The binder covered a largely nonpolar surface of the alkaline shock family protein YloU, made up of an exposed β-strand, the helix beside it and the adjoining loops. All structures and binding effects here were computed rather than measured, and may be mistaken.

Target sequence: MTDSKHAPERPVPTSVLHDIRYADSVARAARSVPGVVRLQPGVVGLLRQFAAQAWERTTGTQAPDTAGVDVHLTADGHARVDVRIVVDINHQAAEVGAAVHHAATQAITDRPVTARVHIVDIDLEPIPARPPT

Starting 90-residue minibinder: SDSERRERAEAEWTDSNGNEYESEMELKIRESDGKVEVLLNHPINPKDKEPDLFLKLTFPKDKFKSPDELIKKIASFLGGNDDVTIKKLD

Predicted complex (target, then binder):
Amino acid sequence: MTDSKHAPERPVPTSVLHDIRYADSVARAARSVPGVVRLQPGVVGLLRQFAAQAWERTTGTQAPDTAGVDVHLTADGHARVDVRIVVDINHQAAEVGAAVHHAATQAITDRPVTARVHIVDIDLEPIPARPPT
Amino acid sequence: SDSERRERAEAEWTDSNGNEYESEMELKIRESDGKVEVLLNHPINPKDKEPDLFLKLTFPKDKFKSPDELIKKIASFLGGNDDVTIKKLD
């Protein structure tokens, strides 16, 4: 359900706002999984920029950070979710992947979810107290 | 590019929960830029027909002494114990 009290003159596709809300929920859940260093975006930057601009024009708020999560609503009503993560070498990748898969599936409650988890990098340096610079 | 060489291996390991795995890894070794790409598809639930965990990782070739060492590191990263058995495939 959306609150339309800001009544925009130009229609904004409701599916764009739903996709962003779903992706935000998934991204927040995935970032909270122990062993996930970060979410890492793929190569779909222009479409993401358009979606973020539509969100900001419609809501007046900054678009949530959904980088690394793609959500596609299929014709049969499923949410297809792809999450791209970087995993800490000190965690077992299959356990982290399963936890992210579970978190993504639980983050969307109003339709069936098909989730795929992509591990696209690991930190091979042993246990870094990694200083930022 | 024709400078890419592929090595395939079957690795067998047991994870910390006692689950036994047999997985095929493909290593794409590029001589032109000195990198190795590892590809592996893994089912999170072993009863699923389709994989839902995907690894596609790239390493400098000289970070590991051999393809076997890299395969063992990946198996360990997936939660394998020390007991990794490797069979080279054509």
């Amino acid at each position: 359900m959306t609150d339309s009290k800001h009544a925009p003159e130009r229609p904004v596709p409701t599916s764009v706002l739903h996709d962003i809300r779903y992706a935000d929920s998934v991204a927040r859940a995935a970032r909270s999984v122990p062993g996930v260093v970060r979410l890492q975006p793929g190569v779909v930057g222009l479409l993401r920029q358009f979606a973020a601009q539509a969100w900001e024009r419609t809501t007046g708020t900054q678009a949530p950070d959904t980088a690394g999560v793609d959500v596609h609503l299929t014709a049969d009503g499923h949410a297809r979710v792809d999450v791209r993560i970087v995993v800490d070498i000190n965690h077992q990748a299959a356990e982290v992947g399963a936890a992210v898969h579970h978190a993504a599936t639980q983050a969307i409650t109003d339709r069936p979810v098909t989730a795929r988890v992509h591990i696209v990098d690991i930190d091979l340096e042993p246990i870094p107290a990694r200083p930022p610079t | 590019s024709d400078s890419e060489r592929r090595e395939r291996a079957e690795a067998e390991w047991t994870d910390s929960n006692g689950n036994e795995y047999e997985s095929e890894m493909e290593l794409k070794i590029r001589e032109s830029d000195g990198k190795v790409e590892v590809l592996l598809n893994h089912p999170i639930n072993p009863k699923d027909k389709e994989p839902d965990l995907f690894l596609k990782l790239t390493f400098p070739k000289d970070k590991f002494k051999s393809p076997d060492e890299l395969i063992k590191k990946i198996a360990s990263f997936l939660g394998g114990n020390d007991d990794v058995t490797i069979k080279k495939l054509d």

The binder's fourth strand paired with the target strand through backbone hydrogen bonds from Asp52, Phe54 and Lys56 to target Val117 and Ile119. Binder Leu53, Leu55 and Leu57 lined one face of this strand, while Ile44 and Phe77 reached the target helix. Each variant was compared with the parent sequence, meaning the best design up to that point. All substitutions were in the binder.

## L57G

The L57G variant was predicted to bind far worse than the parent sequence. Leu57 had rested against target Ile119, Val120, Asp121 and Ile122, and with glycine the complex could not be modelled reliably. Glycine probably left this patch uncovered and loosened the end of the binder strand.

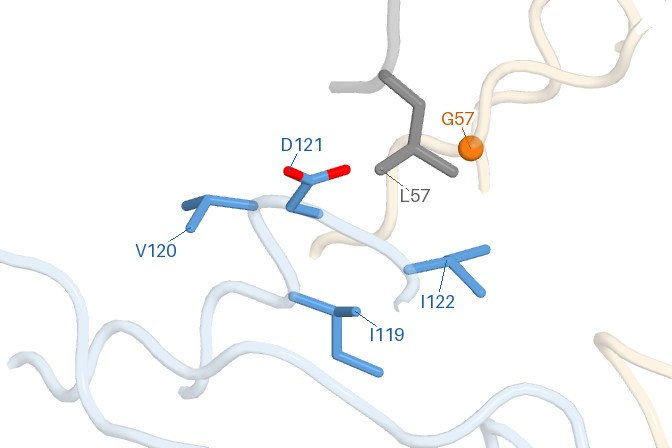
L57G is shown by target Ile119, Val120, Asp121 and Ile122, with the old side chain gray, the new one orange and target residues blue. Only one of the repeated predictions is pictured each time, with dashes for its possible hydrogen bonds; only those that persist from model to model count as bonds in the text.

## L53V

Owing to L53V, the modelled complex weakened. Leu53 had lain between Gly97 of the target helix and Val117 and Ile119 of the target strand, whereas the valine variant had no dependable placement. Valine is shorter and may have failed to reach the space left by the target's glycine.

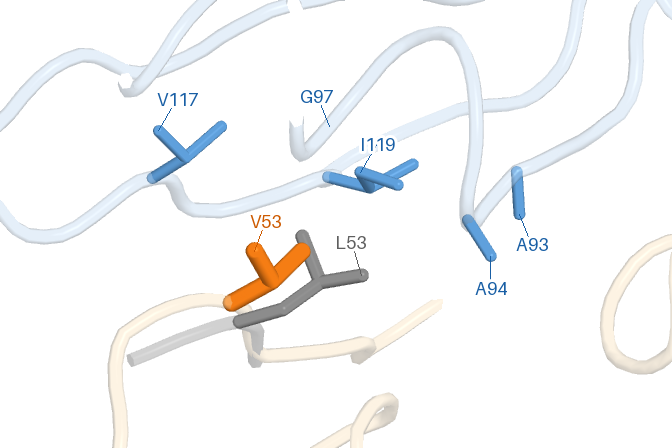
L53V is shown with target Gly97, Val117 and Ile119.

## L53Y

For the L53Y variant, the predicted strength of binding shrank sharply. No trustworthy arrangement replaced leucine's fit against target Gly97, Val117 and Ile119. A rigid ring with a polar hydroxyl was probably too much for this nonpolar groove.

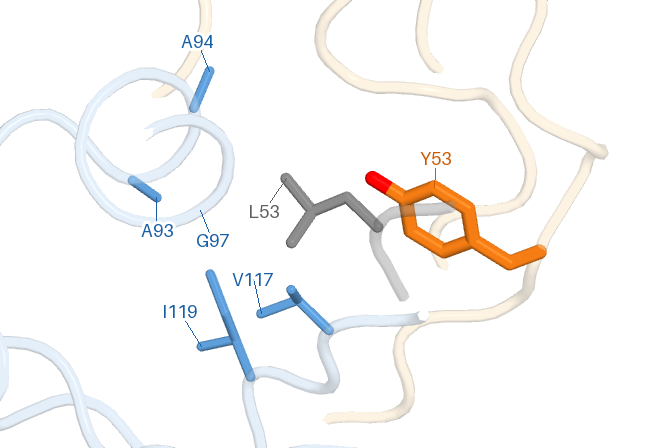
L53Y is overlaid on the parent's pose, by target Gly97, Val117 and Ile119.

## S1D+T14I

The S1D+T14I variant was judged far better in predicted binding and became the parent sequence. Neither position, at the N-terminus and in the first strand, held a lasting contact with the target before or after. However, neighboring binder Trp13 now met target Ala94. Isoleucine favors β-strands and may have steadied this region, but the two substitutions were not tested separately, so neither could be credited.

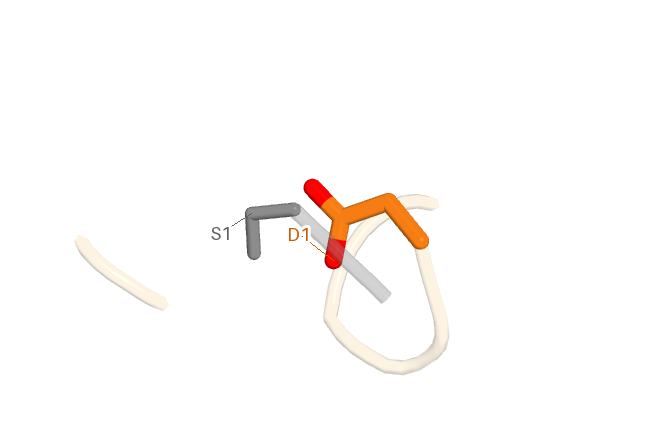
S1D is shown with the old binder overlaid on the new pose and no target residue near enough to draw.

## Y21W

With Y21W, the modelled complex stayed about as strong as before, and the substitution was not kept. Neither aromatic residue at this second-strand position engaged the target consistently. Binder Leu53 lost contact with target Gly97, and binder Leu78 with target Ala94, at no evident cost.

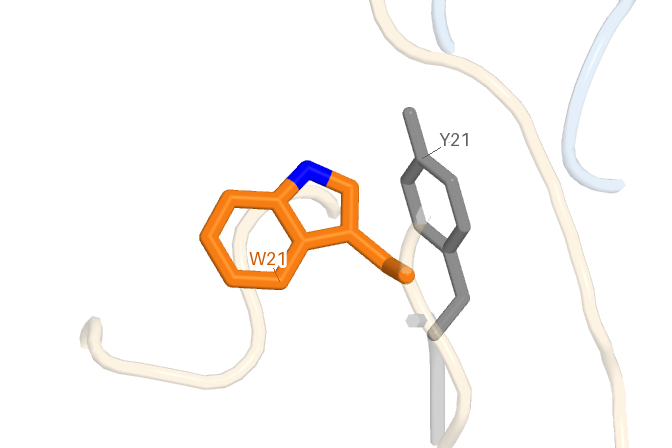
Y21W is shown with the old binder overlaid on the new pose and no target residue in range.

## F77N

For the F77N variant, predicted binding fell steeply. Phe77, on the binder's helix, had nestled among target Val87, Ile89, Ala93 and Ile122 and formed a backbone hydrogen bond with Ala93. With asparagine, the binder's position became uncertain. A small polar amide presumably could not fill this hydrophobic pocket.

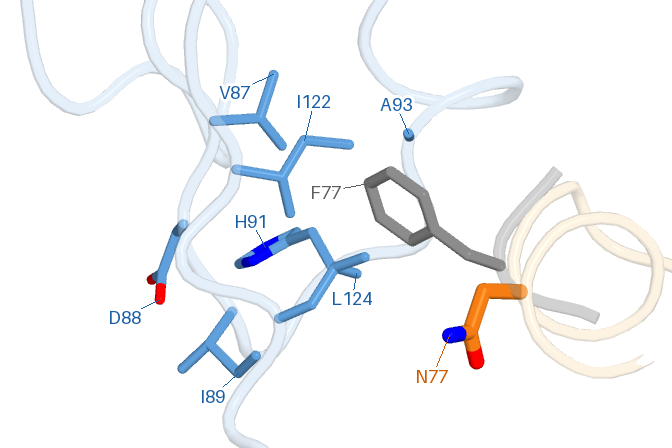
F77N is shown among target Val87, Ile89, Ala93 and Ile122.

## L53F

Compared with the parent sequence, L53F was predicted to bind far worse. The leucine contacts with target Gly97, Val117 and Ile119 gave way to an unreliable model. Phenylalanine lacks tyrosine's hydroxyl yet fared poorly too, suggesting that the ring's size and shape were the obstacle.

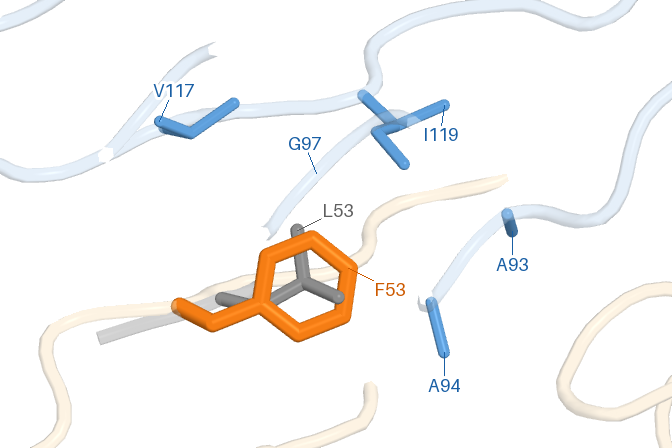
L53F is shown with target Gly97, Val117 and Ile119.

## L53S+F54E

Owing to L53S+F54E, the computed complex weakened greatly. Leu53 had filled the groove, while Phe54, on the strand's opposite face, had leaned on target Arg116 and His118 and hydrogen-bonded through its backbone to Val117 and Ile119. The variant could not be placed with confidence. Losing nonpolar surface on both faces probably outweighed any attraction between glutamate and Arg116, though each substitution's share was unknown.

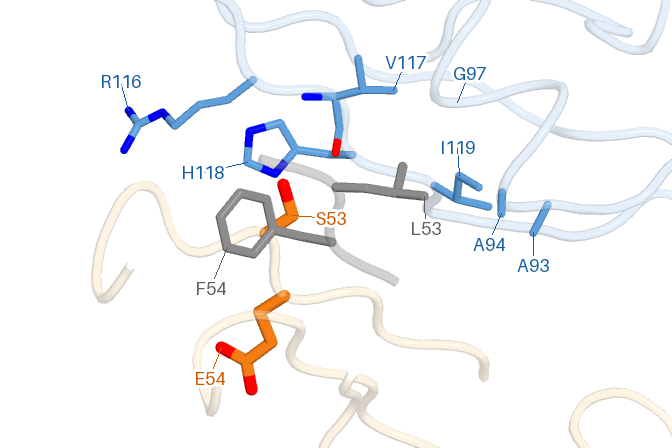
L53S+F54E is overlaid on the parent's pose, by target Gly97, Arg116, Val117, His118 and Ile119.

## L57H+G80A

For the L57H+G80A variant, the expected strength of binding dropped markedly. His57 touched only target Leu124, giving up leucine's hold on Ile119 through Ile122. Loop position 80 merely grazed target Gln92 as either residue.

The binder also shifted. Its Ile44 moved from target Ala98 and His101 to Ile119, its Leu55 reached Ile122, and its Trp13 left Ala94. A polar ring at 57 was a plausible cause, given the result with glycine there, but G80A could have contributed.

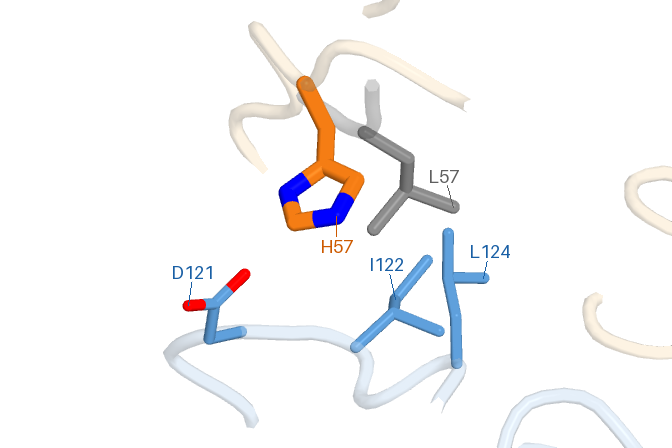
L57H is shown with the old binder overlaid on the new pose, near target Asp121, Ile122 and Leu124.

## F77I

The F77I variant was judged far worse in predicted binding. Isoleucine kept the backbone bond to target Ala93 and still touched Ile89 and Ile122, but lost side-chain contact with Val87 and Ala93. Binder Leu53 also parted from target Gly97, and Leu57 from Val120. Hydrophobicity alone seemed insufficient in this pocket without the reach of the phenyl ring.

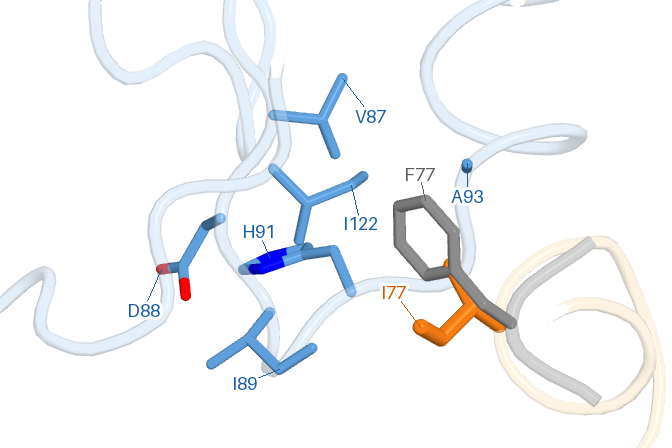
F77I is shown among target Val87, Ile89, Ala93 and Ile122.

## L53W

With L53W, the modelled complex became much weaker. Where leucine had fitted against target Gly97, Val117 and Ile119, tryptophan yielded no credible binding arrangement. Like the other aromatic residues, it probably crowded the groove beside the paired strands.

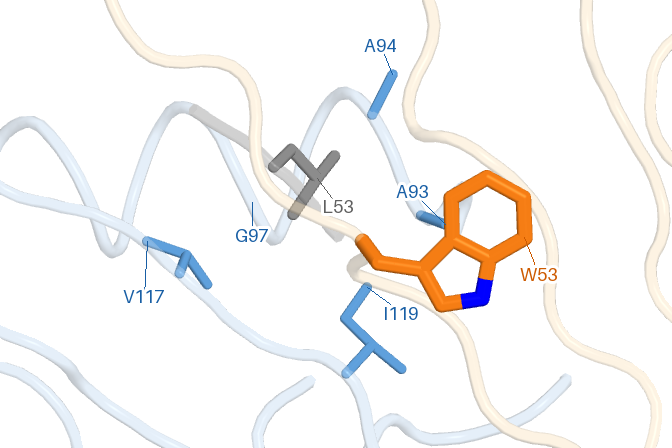
L53W is overlaid on the parent's pose, by target Gly97, Val117 and Ile119.

## F77R

For the F77R variant, predicted binding declined heavily. Arginine made hydrogen bonds to the backbone of target Asp88, Ile89 and Asp123, and retained the Ile89 and Ile122 contacts and the backbone bond to Ala93. It lost phenylalanine's packing with Val87 and Ala93. Binder Leu53 gained target Ala94, while Leu57 lost Ile119. The new hydrogen bonds apparently could not compensate for a poorly filled pocket and a charge in nonpolar surroundings.

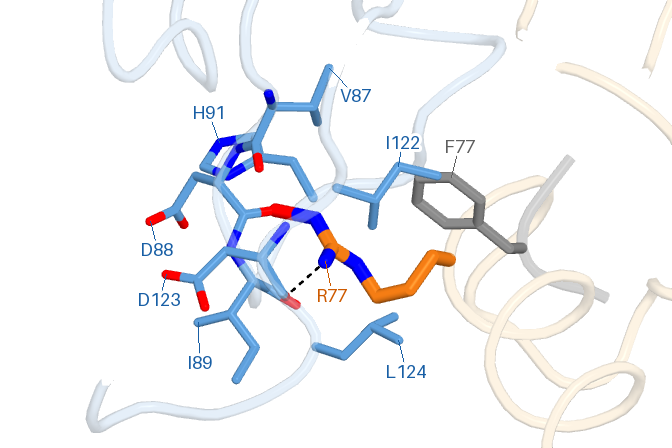
F77R is shown with target Val87, Asp88, Ile89, Ile122 and Asp123.

## K56N

The K56N variant was predicted to bind far better and became the parent sequence, retaining S1D+T14I. Both lysine and asparagine made the same backbone hydrogen bond to target Ile119. The gain in contacts lay elsewhere, in a hydrogen bond from the backbone of binder Leu78 to target Gln92. Removing a positive charge from the strand face near target Arg116 and His118 may have helped, but the local contacts did not explain the improvement.

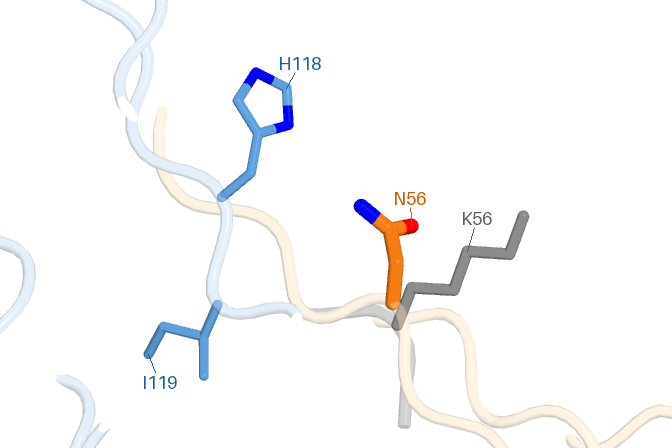
K56N is shown beside target His118 and Ile119.

## S16K+Y21W

Owing to S16K+Y21W, the computed complex weakened considerably. Both positions had been clear of the target. Lys16, in a loop, now formed a salt bridge with target Glu95, and Trp21 touched Ala94. Meanwhile binder Leu78 lost its bond to target Gln92 and its contact with Ala94, and Leu53 lost Gly97. The added contacts may have unseated the binder from the target helix. Y21W had been neutral in an earlier parent, but that did not establish S16K as the sole cause.

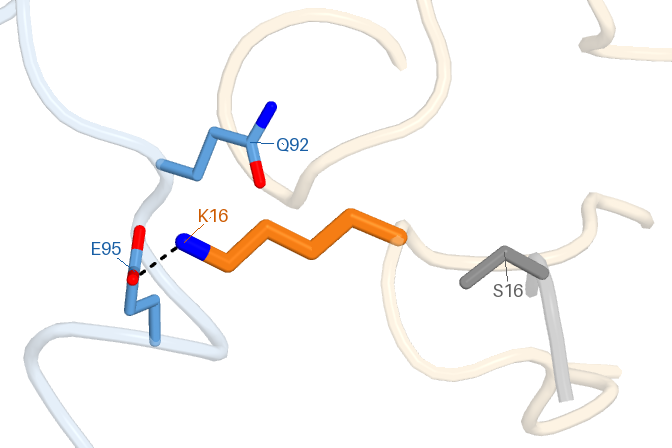
S16K is shown with the old binder overlaid on the new pose, near target Gln92 and Glu95.

## K63Y

For the K63Y variant, the predicted strength of binding shrank greatly. Lys63, in a loop, had only brushed target Leu124, whereas tyrosine settled against it, and binder Asp52 gained contact with target Arg116. Again binder Leu78 lost target Gln92 and Ala94, and Leu53 lost Gly97. A bulky ring at the rim may have tilted the binder away from the helix.

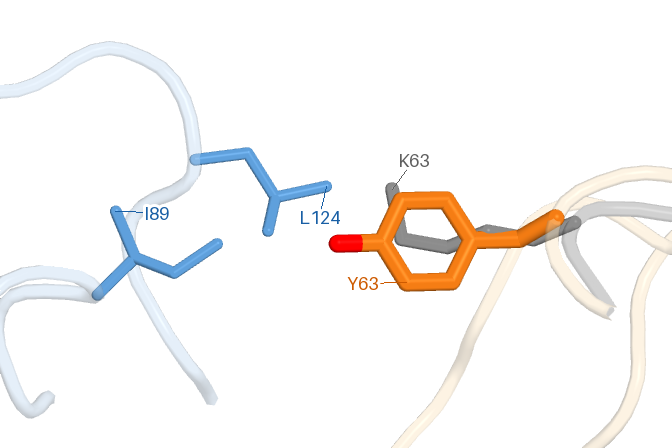
K63Y is shown with the old binder overlaid on the new pose, near target Ile89 and Leu124.

## Y21W+L53I

The Y21W+L53I variant was judged far worse in predicted binding. Position 21 stayed clear of the target. Ile53 kept target Gly97 and Ile119 but missed Val117, and the backbones of binder Leu78 and Gly79 lost their bonds to target Gln92. Isoleucine, like valine, branches next to the backbone and may have fitted the groove poorly, although Y21W could have shared responsibility.

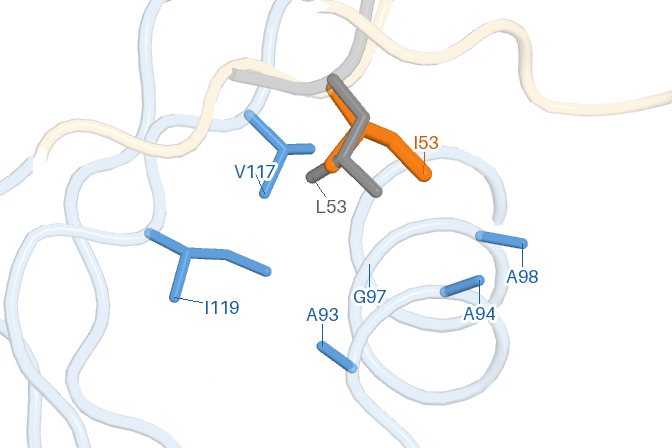
L53I is shown with target Gly97, Val117 and Ile119.

## The resulting design

The best design carried S1D+T14I+K56N. It was predicted to bind far better than the starting design, with a confidently modelled interface.

Final sequence: DDSERRERAEAEWIDSNGNEYESEMELKIRESDGKVEVLLNHPINPKDKEPDLFLNLTFPKDKFKSPDELIKKIASFLGGNDDVTIKKLD

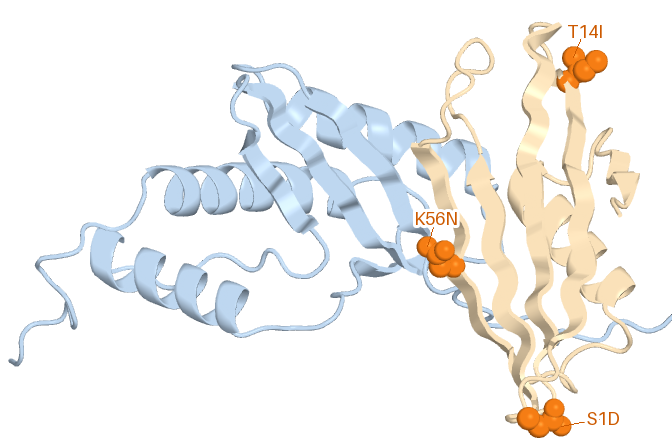
The whole final complex is shown with the target pale blue, the binder pale orange and the side chains that differ from the start as orange spheres.

The predictions favored a binder strand paired with target Val117 and Ile119 and supported by closely fitting nonpolar side chains. Leucine suited binder position 53, against target Gly97, Val117 and Ile119, where both shorter valine and aromatic rings fared worse. Leucine also suited position 57, along target Ile119 through Ile122. Position 77 favored phenylalanine over aliphatic, polar or charged replacements in the pocket of target Val87, Ile89, Ala93 and Ile122. Binder Ile44, Asp52, Phe54 and Leu55 completed this surface, though none was varied alone.

Asparagine was preferred to lysine at 56, and Asp1 with Ile14 was favored as a pair. The best model also joined the backbones of binder Leu78 and Gly79 to target Gln92. The predictions argued against shrinking, enlarging or polarizing the central hydrophobic residues, and against adding rim contacts, even a salt bridge, at the expense of the hold on target Gln92 and Ala94.